# Mutating a nanobody against a bacterial thioredoxin

The target was a thioredoxin from Gammaproteobacteria, a member of a family of small redox proteins. The site was a short helix and its neighboring loops, a largely nonpolar surface with a few charged side chains. Every structure here was computed, and every effect on binding came from a prediction model's assessment of the interface, not from an experiment.

Target sequence: MSSMTVRVELFHAPNCPRCERARILMRELAAGFGDRLDYRERDVVAALEDAARLGILATPTIVIDGRLAFTGLPAKDSLQTALQTAVEAEDRAEP

Starting nanobody: DVQLQASGGGSVQAGGSLRLSCVASQNIFRLAGMGWYRQVPGSQRERVALIVFELKDYAGSVEGRFTISRDNAKNSIYLQMNNLKPEDSAVYYCRAYARGSYWGQGTQVTVSS

Structure prediction before any mutation:
Amino acid sequence: MSSMTVRVELFHAPNCPRCERARILMRELAAGFGDRLDYRERDVVAALEDAARLGILATPTIVIDGRLAFTGLPAKDSLQTALQTAVEAEDRAEP
Amino acid sequence: DVQLQASGGGSVQAGGSLRLSCVASQNIFRLAGMGWYRQVPGSQRERVALIVFELKDYAGSVEGRFTISRDNAKNSIYLQMNNLKPEDSAVYYCRAYARGSYWGQGTQVTVSS
């Protein structure tokens, strides 16, 4: 198996303009990371038990490797940096 | 822990209305969501209405007749039930979604034909 894949989840809601903008942004950025990101979009109502367990209190919320990274719509540069840092951390965690 | 106390159940004739209340022991804006479930004997609890942040979601069987609402100042959610039908008879439970899942005591709703 090659290097570990960073898991990124975007929790979103229907009829949520900020969520739609976050989805567009994440799809754009995830394309630049290729197979190094496992990006998934999750409906907060359908995944409410998981959202509650993670402590999610608003949408959009971006979860990176099981930890809350952003609540609300992040700036592109901030999100890019967080994703790059997570990918680099996975490289350092290789046995 | 979240403690929940539900009230407002009772008996009503078909076509009538009832309003359920559920008071939480802590600030409900700290919860991912809250909702109402109902159960008839011999069946699983079914989700009736859910409030998540600003979103409201309803079971198809109650859409247009039931309204969930929230009052953060009173740490309460409500279920306004209009045009009640005999099939709405059940024990109604409120639920809070936090790091754990918490349930209130049931309140009986009985709708006579």
């Amino acid at each position: 198996m090659s290097s570990m894949t960073v898991r990124v989840e975007l929790f979103h809601a229907p009829n949520c303009p900020r969520c739609e903008r976050a989805r567009i942004l994440m799809r754009e950025l995830a394309a630049g990371f290729g197979d190094r990101l496992d990006y998934r979009e999750r409906d907060v109502v359908a995944a409410l038990e998981d959202a509650a367990r993670l402590g999610i209190l608003a949408t959009p919320t971006i979860v990176i490797d099981g930890r809350l990274a952003f609540t609300g719509l992040p700036a592109k540069d901030s999100l890019q940096t967080a994703l790059q840092t997570a990918v680099e951390a996975e490289d350092r965690a290789e046995p | 822990d979240v403690q929940l106390q539900a009230s407002g159940g009772g008996s009503v004739q078909a076509g009538g209305s009832l309003r359920l209340s559920c008071v939480a022991s802590q600030n409900i804006f700290r919860l991912a969501g809250m909702g109402w479930y109902r159960q008839v004997p011999g069946s699983q609890r079914e989700r009736v209405a859910l409030i998540v942040f600003e979103l409201k979601d309803y079971a198809g069987s109650v859409e247009g007749r039931f309204t969930i609402s929230r009052d953060n100042a009173k740490n309460s959610i409500y279920l306004q039930m209009n045009n009640l039908k005999p099939e709405d008879s059940a024990v109604y439970y409120c639920r809070a979604y936090a790091r754990g899942s918490y349930w209130g005591q049931g309140t009986q709703v009985t709708v006579s034909s």

Residues are numbered sequentially along each chain, not by an antibody scheme. At the start, the nanobody's Phe53 in CDR2 lay against target Val44, Ile56, Leu57 and Ala58. In CDR3, Tyr97 rested on target Leu48 and Glu49, and Arg95 formed a salt bridge with that glutamate. Each step mutated the best design so far.

## The helix and its flanking loops

The first step combined Phe29Leu, Leu31Asp and Gly33Tyr in CDR1 with Arg95Tyr, and predicted affinity decreased sharply. No reliable pose emerged. Tyrosine cannot replace arginine's charge opposite target Glu49, a plausible cost, though any of the four mutations could have contributed.

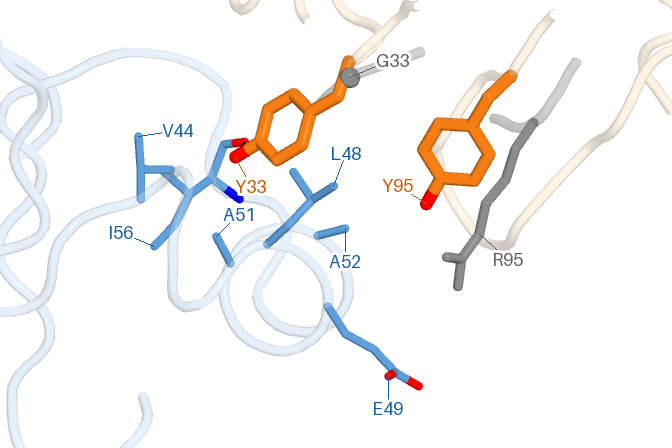
Gly33Tyr and Arg95Tyr near target Leu48, Glu49 and Ala52, with old side chains gray, new ones orange and target residues blue. Dashes in these pictures mark polar contacts in a single prediction; the discussion ignores those that don't recur across predictions.

With Phe53Pro and Ala98Val, predicted affinity was also far lower, and the pose was uncertain. The nanobody's Ala98 had only grazed the target, whereas Phe53 had covered a nonpolar patch. Proline probably lacked the reach to do the same, and it also constrains the backbone.

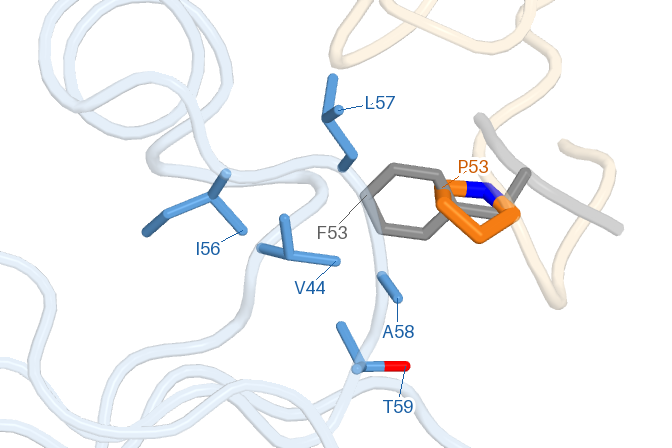
Phe53Pro beside target Val44, Ile56, Leu57 and Ala58.

Phe29Ser, Leu55Phe, Asp57Leu and Arg99Gly together lowered predicted affinity. Of the replaced residues, only Asp57 had made firm contact, with target Val45. The variant could not be placed with confidence, so the cause remained unclear.

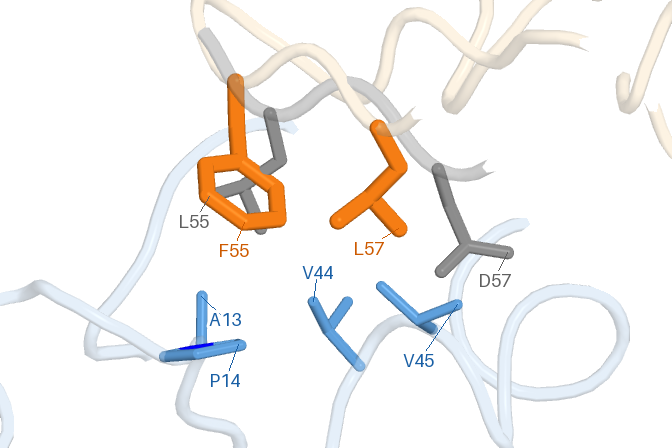
Leu55Phe and Asp57Leu near target Ala13, Pro14, Val44 and Val45.

## CDR2 and the surface around target Val44

Next came Phe53Met and Leu55Tyr, and predicted affinity increased. The flexible methionine kept most of the phenylalanine's contacts. Where leucine had only brushed the surface, the larger tyrosine settled against target Ala13, Val44, Val45 and Leu48, probably burying more nonpolar area. The pose shifted too: the nanobody's framework residues Tyr37 and Arg47 gained a hydrogen bond and a salt bridge, respectively, to target Glu49. Both mutations were carried forward.

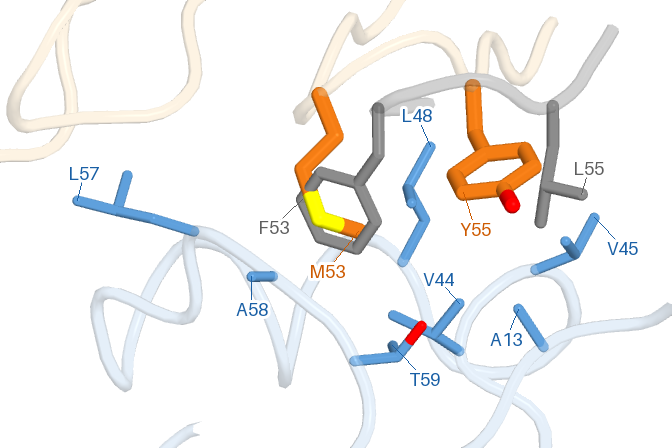
Phe53Met and Leu55Tyr among target Ala13, Val44, Val45, Leu48, Leu57 and Ala58.

Arg30Ser with Lys56Pro left predicted affinity about the same. Before and after, these positions merely skimmed target Leu57 and Leu48, respectively, which suggests that neither positive charge mattered much. The pair was not kept.

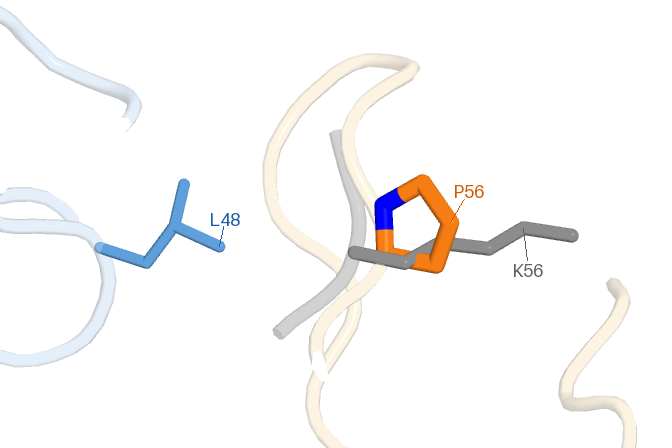
Lys56Pro next to target Leu48.

For Leu31Ile and Val52Leu, predicted affinity was much lower. Position 31 stayed marginal, while the longer side chain at 52 held on to target Leu48 and traded Ala52 for Val44. The pose moved, and the nanobody's Tyr37 and Arg47 lost their bonds to target Glu49. The extra bulk may have nudged the framework away.

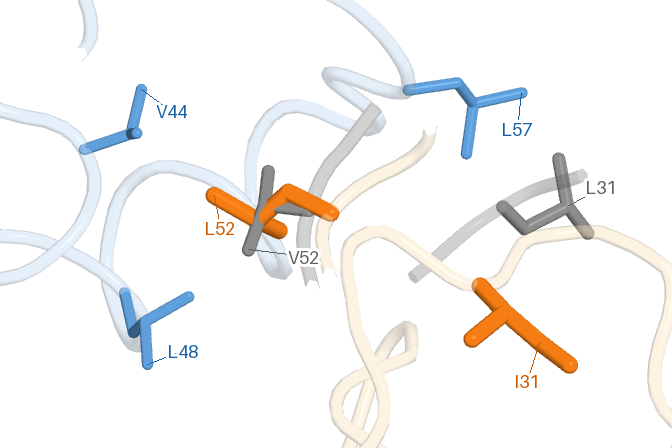
Val52Leu and Leu31Ile near target Val44, Leu48 and Leu57, with the old binder laid onto the new pose.

## The end of the target helix

Ala32Ser and Lys56Ile raised predicted affinity, and this variant became the best design so far. The isoleucine, like the lysine, hardly met target Leu48. Alanine had only grazed target Leu57 in this pose, but serine nestled against target Ala52 and Gly55 and hydrogen-bonded to the Ala52 backbone. A small hydroxyl suits the exposed backbone at a helix end, making serine the likelier contributor, although it was not tested alone.

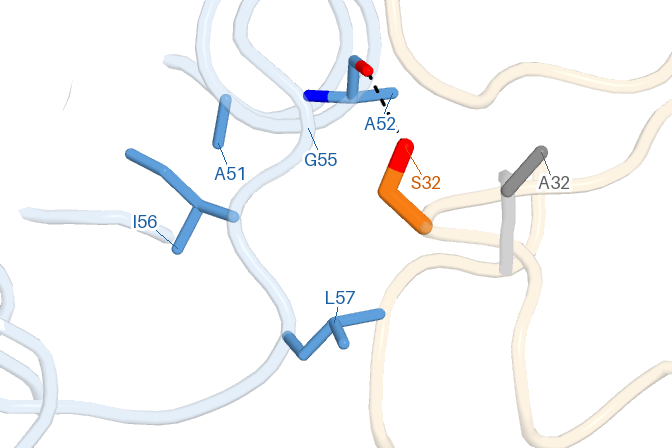
Ala32Ser beside target Ala52, Gly55 and Ile56.

Predicted affinity decreased steeply with Gly33Pro and Tyr97Gln, which gave no dependable pose. The nanobody's Tyr97 had hydrogen-bonded to target Glu49 and lain across Glu49, Ala52 and Arg53. Glutamine offers less nonpolar surface, and proline in place of glycine may have strained CDR1.

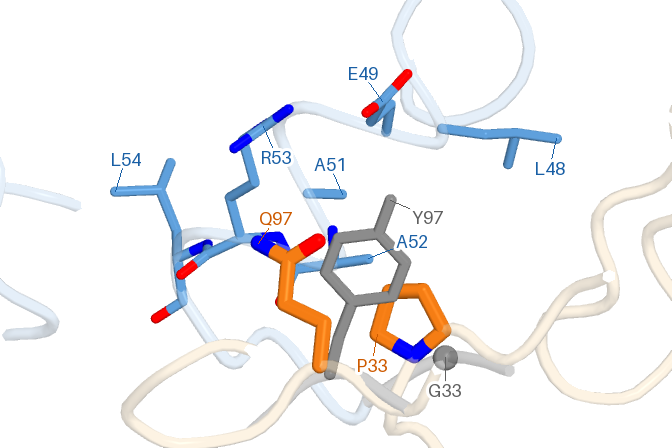
Tyr97Gln and Gly33Pro laid onto the earlier pose, near target Glu49, Ala52 and Arg53.

The following step made Ser32Met, Val52Thr, Tyr55Ser and Arg95Met, and predicted affinity was far lower. No convincing complex was found. The set removed the hydroxyl bonded to target Ala52, the ring on the valine patch and a charge paired with Glu49, while adding polarity beside Leu48. These likely costs could not be separated.

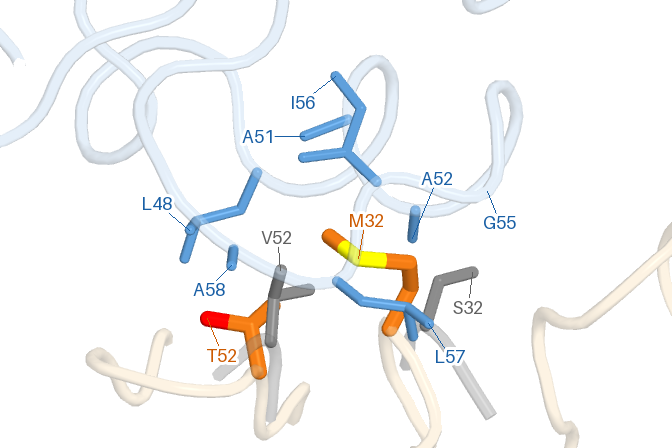
Ser32Met and Val52Thr laid onto the earlier pose, near target Leu48, Ala52 and Gly55.

## Around target Glu49 and Val45

Ile56Val, Asp57Tyr, Arg95Phe and Tyr97Leu brought a large decrease in predicted affinity and left the pose unresolved. The two CDR2 positions had been peripheral. Both CDR3 residues had made polar bonds to target Glu49, which neither replacement could supply, so the carboxylate may have been left short of partners.

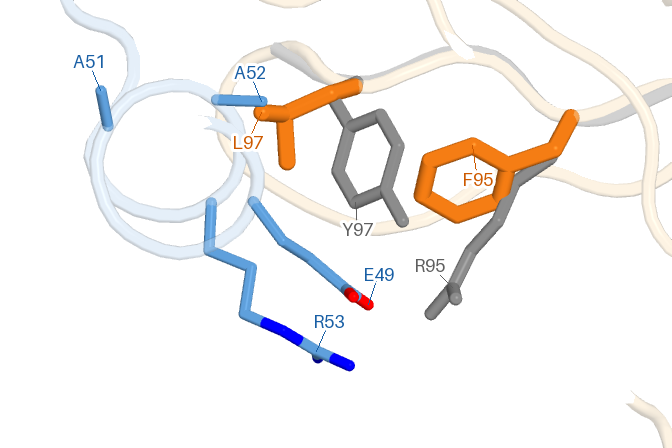
Tyr97Leu and Arg95Phe laid onto the earlier pose, near target Glu49, Ala52 and Arg53.

When Tyr97Leu was paired with Leu31Arg, predicted affinity again decreased greatly. The new arginine only brushed target Gly55 and Leu57. Leucine stayed on target Ala52 and Arg53 but lost Glu49, and the nanobody's Ser32 lost its hydrogen bond and packing. Either mutation might have loosened this edge of the interface.

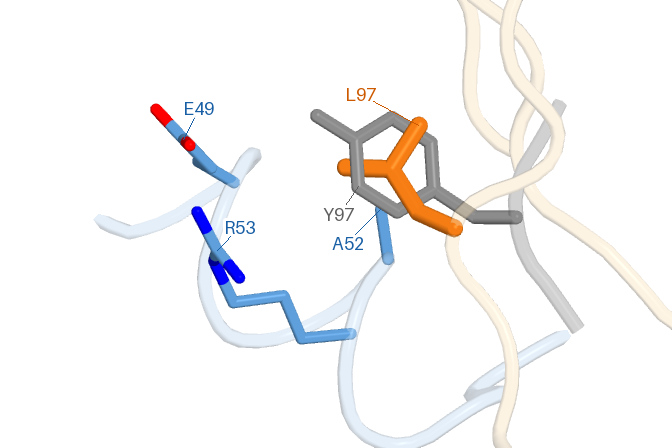
Tyr97Leu facing target Glu49, Ala52 and Arg53.

Tyr55Asp with Ala98Glu made predicted affinity much lower, with no trustworthy pose. Aspartate replaced a ring lying on target Ala13, Val44, Val45 and Leu48, a surface with nothing to offset a buried charge. The glutamate added another negative charge at a position that had barely reached target Ala52.

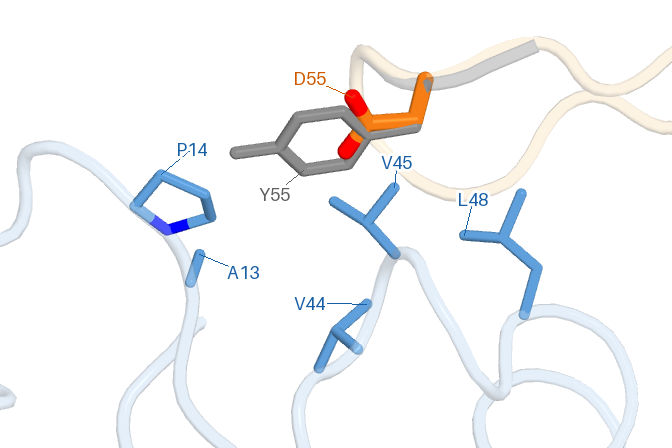
Tyr55Asp by target Ala13, Pro14, Val44, Val45 and Leu48.

With Leu31Phe, Glu54Asp, Asp57Trp and Tyr97Leu, predicted affinity was higher, and all four were kept. Position 31 remained marginal and 54 made no steady contact. Tryptophan, however, lay on target Val45, where aspartate had only skimmed Leu48. In a shifted pose, Leu97 covered target Leu48, Glu49 and Ala52.

The nanobody's Ser32 switched its hydrogen bond to the backbone of target Ile56, and Arg47 gained one to the Val45 backbone, while Tyr37 lost its bond to Glu49. Tyr97Leu had appeared in two much poorer variants, so its value seems to depend on the accompanying mutations and the pose.

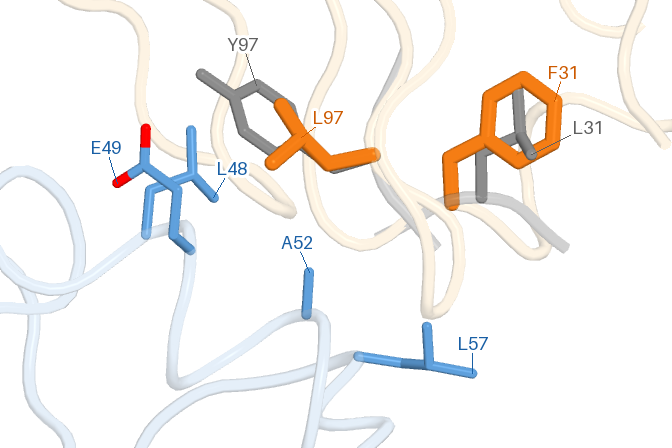
Tyr97Leu and Leu31Phe near target Leu48, Glu49, Ala52 and Leu57, with the old binder laid onto the new pose.

## The loop from target Gly55 to Ala58

Arg30Lys, Phe31Tyr, Ser32Tyr and Leu50Gln decreased predicted affinity sharply, and the nanobody had no clear placement. Only Ser32 among these had been closely engaged, against target Ala52 and the Ile56 backbone. A tyrosine may simply have been too large there.

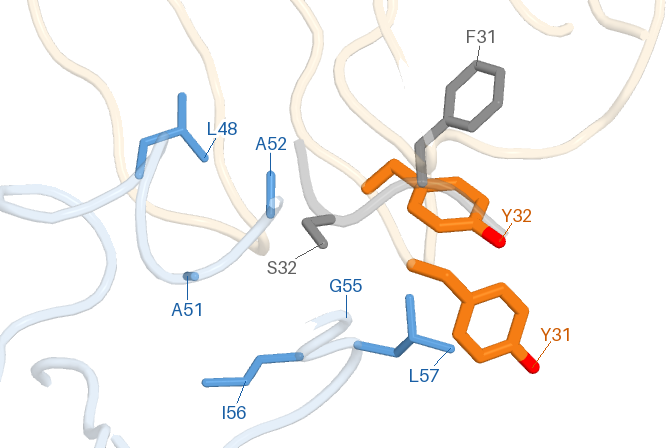
Ser32Tyr and Phe31Tyr near target Ala52, Gly55, Ile56 and Leu57.

Predicted affinity was far lower for Phe31Tyr, Met53Gly, Leu97Trp and Arg99Trp, again without a reliable pose. Glycine removed the side chain covering target Val44, Ile56, Leu57 and Ala58. The tryptophans may also have crowded the helix, where the nanobody's Leu97 had packed and Arg99 had hydrogen-bonded to the backbone of target Ala52 and Arg53.

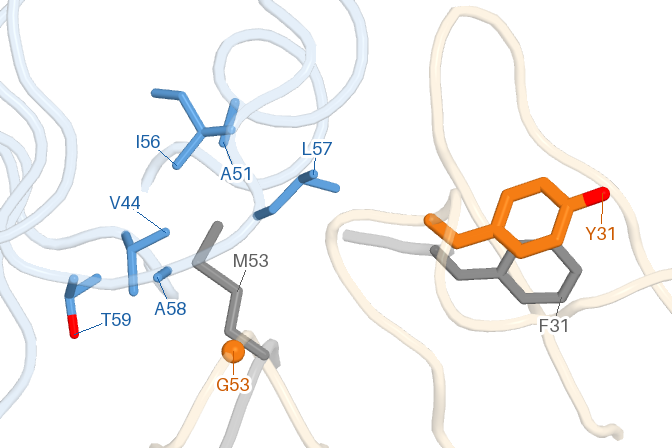
Met53Gly and Phe31Tyr near target Val44, Ile56, Leu57 and Ala58.

Ser32Ile and Arg95Tyr produced a large decrease in predicted affinity. Isoleucine found nonpolar contacts with target Leu48, Ala51 and Ala52 but could not keep serine's hydrogen bond. Tyrosine hardly reached target Glu49, and the nanobody's Arg99 lost its hold on the helix end. The added packing apparently did not make up for the lost polar bonds.

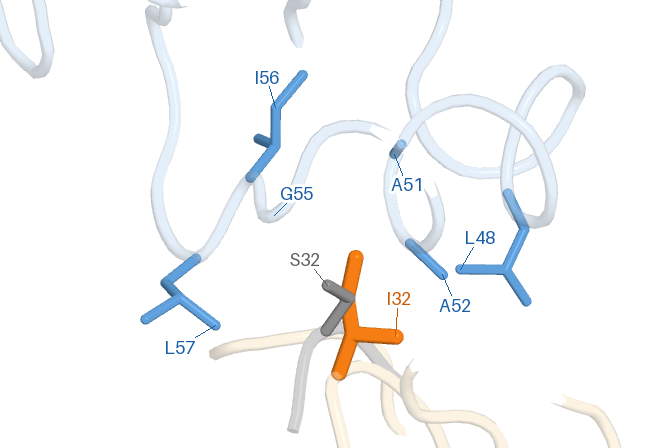
Ser32Ile among target Leu48, Ala51, Ala52 and Ile56.

## What this target wants

The best design overall carried Leu31Phe, Ala32Ser, Phe53Met, Glu54Asp, Leu55Tyr, Lys56Ile, Asp57Trp and Tyr97Leu. Its modelled interface was confident, and its predicted affinity was far higher than at the start.

Final nanobody: DVQLQASGGGSVQAGGSLRLSCVASQNIFRFSGMGWYRQVPGSQRERVALIVMDYIWYAGSVEGRFTISRDNAKNSIYLQMNNLKPEDSAVYYCRALARGSYWGQGTQVTVSS

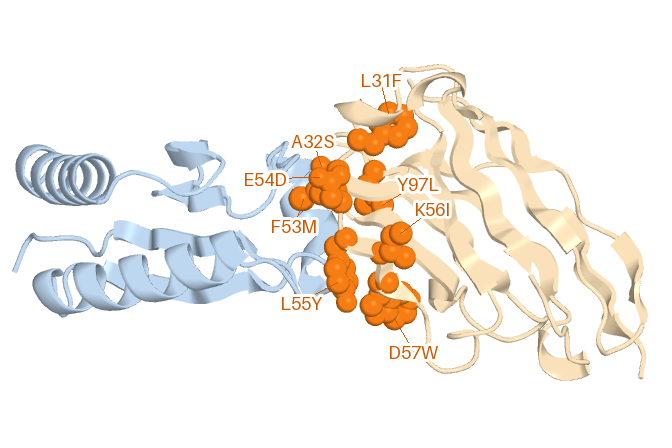
The final complex, with the target pale blue, the binder pale orange and side chains that differ from the start as orange spheres.

The predictions favor broad nonpolar coverage by the nanobody's CDR2: a compact Val52 on target Val44, Val45 and Leu48, Met53 reaching toward target Ile56 through Ala58, and the rings of Tyr55 and Trp57 around target Val45. They also favor the binder's Arg47 and Arg95 paired with target Glu49, with Leu97 lying on the helix in this pose. At the helix end, they favor a small hydrogen-bonding residue at binder position 32, with Arg99 also engaging the target backbone.

Since mutations always came in groups, the warnings are inferences. The predictions argue against bulk at binder position 32, proline or glycine at 53, small polar or acidic residues at 55, and above all the loss of Arg95, whose every replacement came with much lower predicted affinity.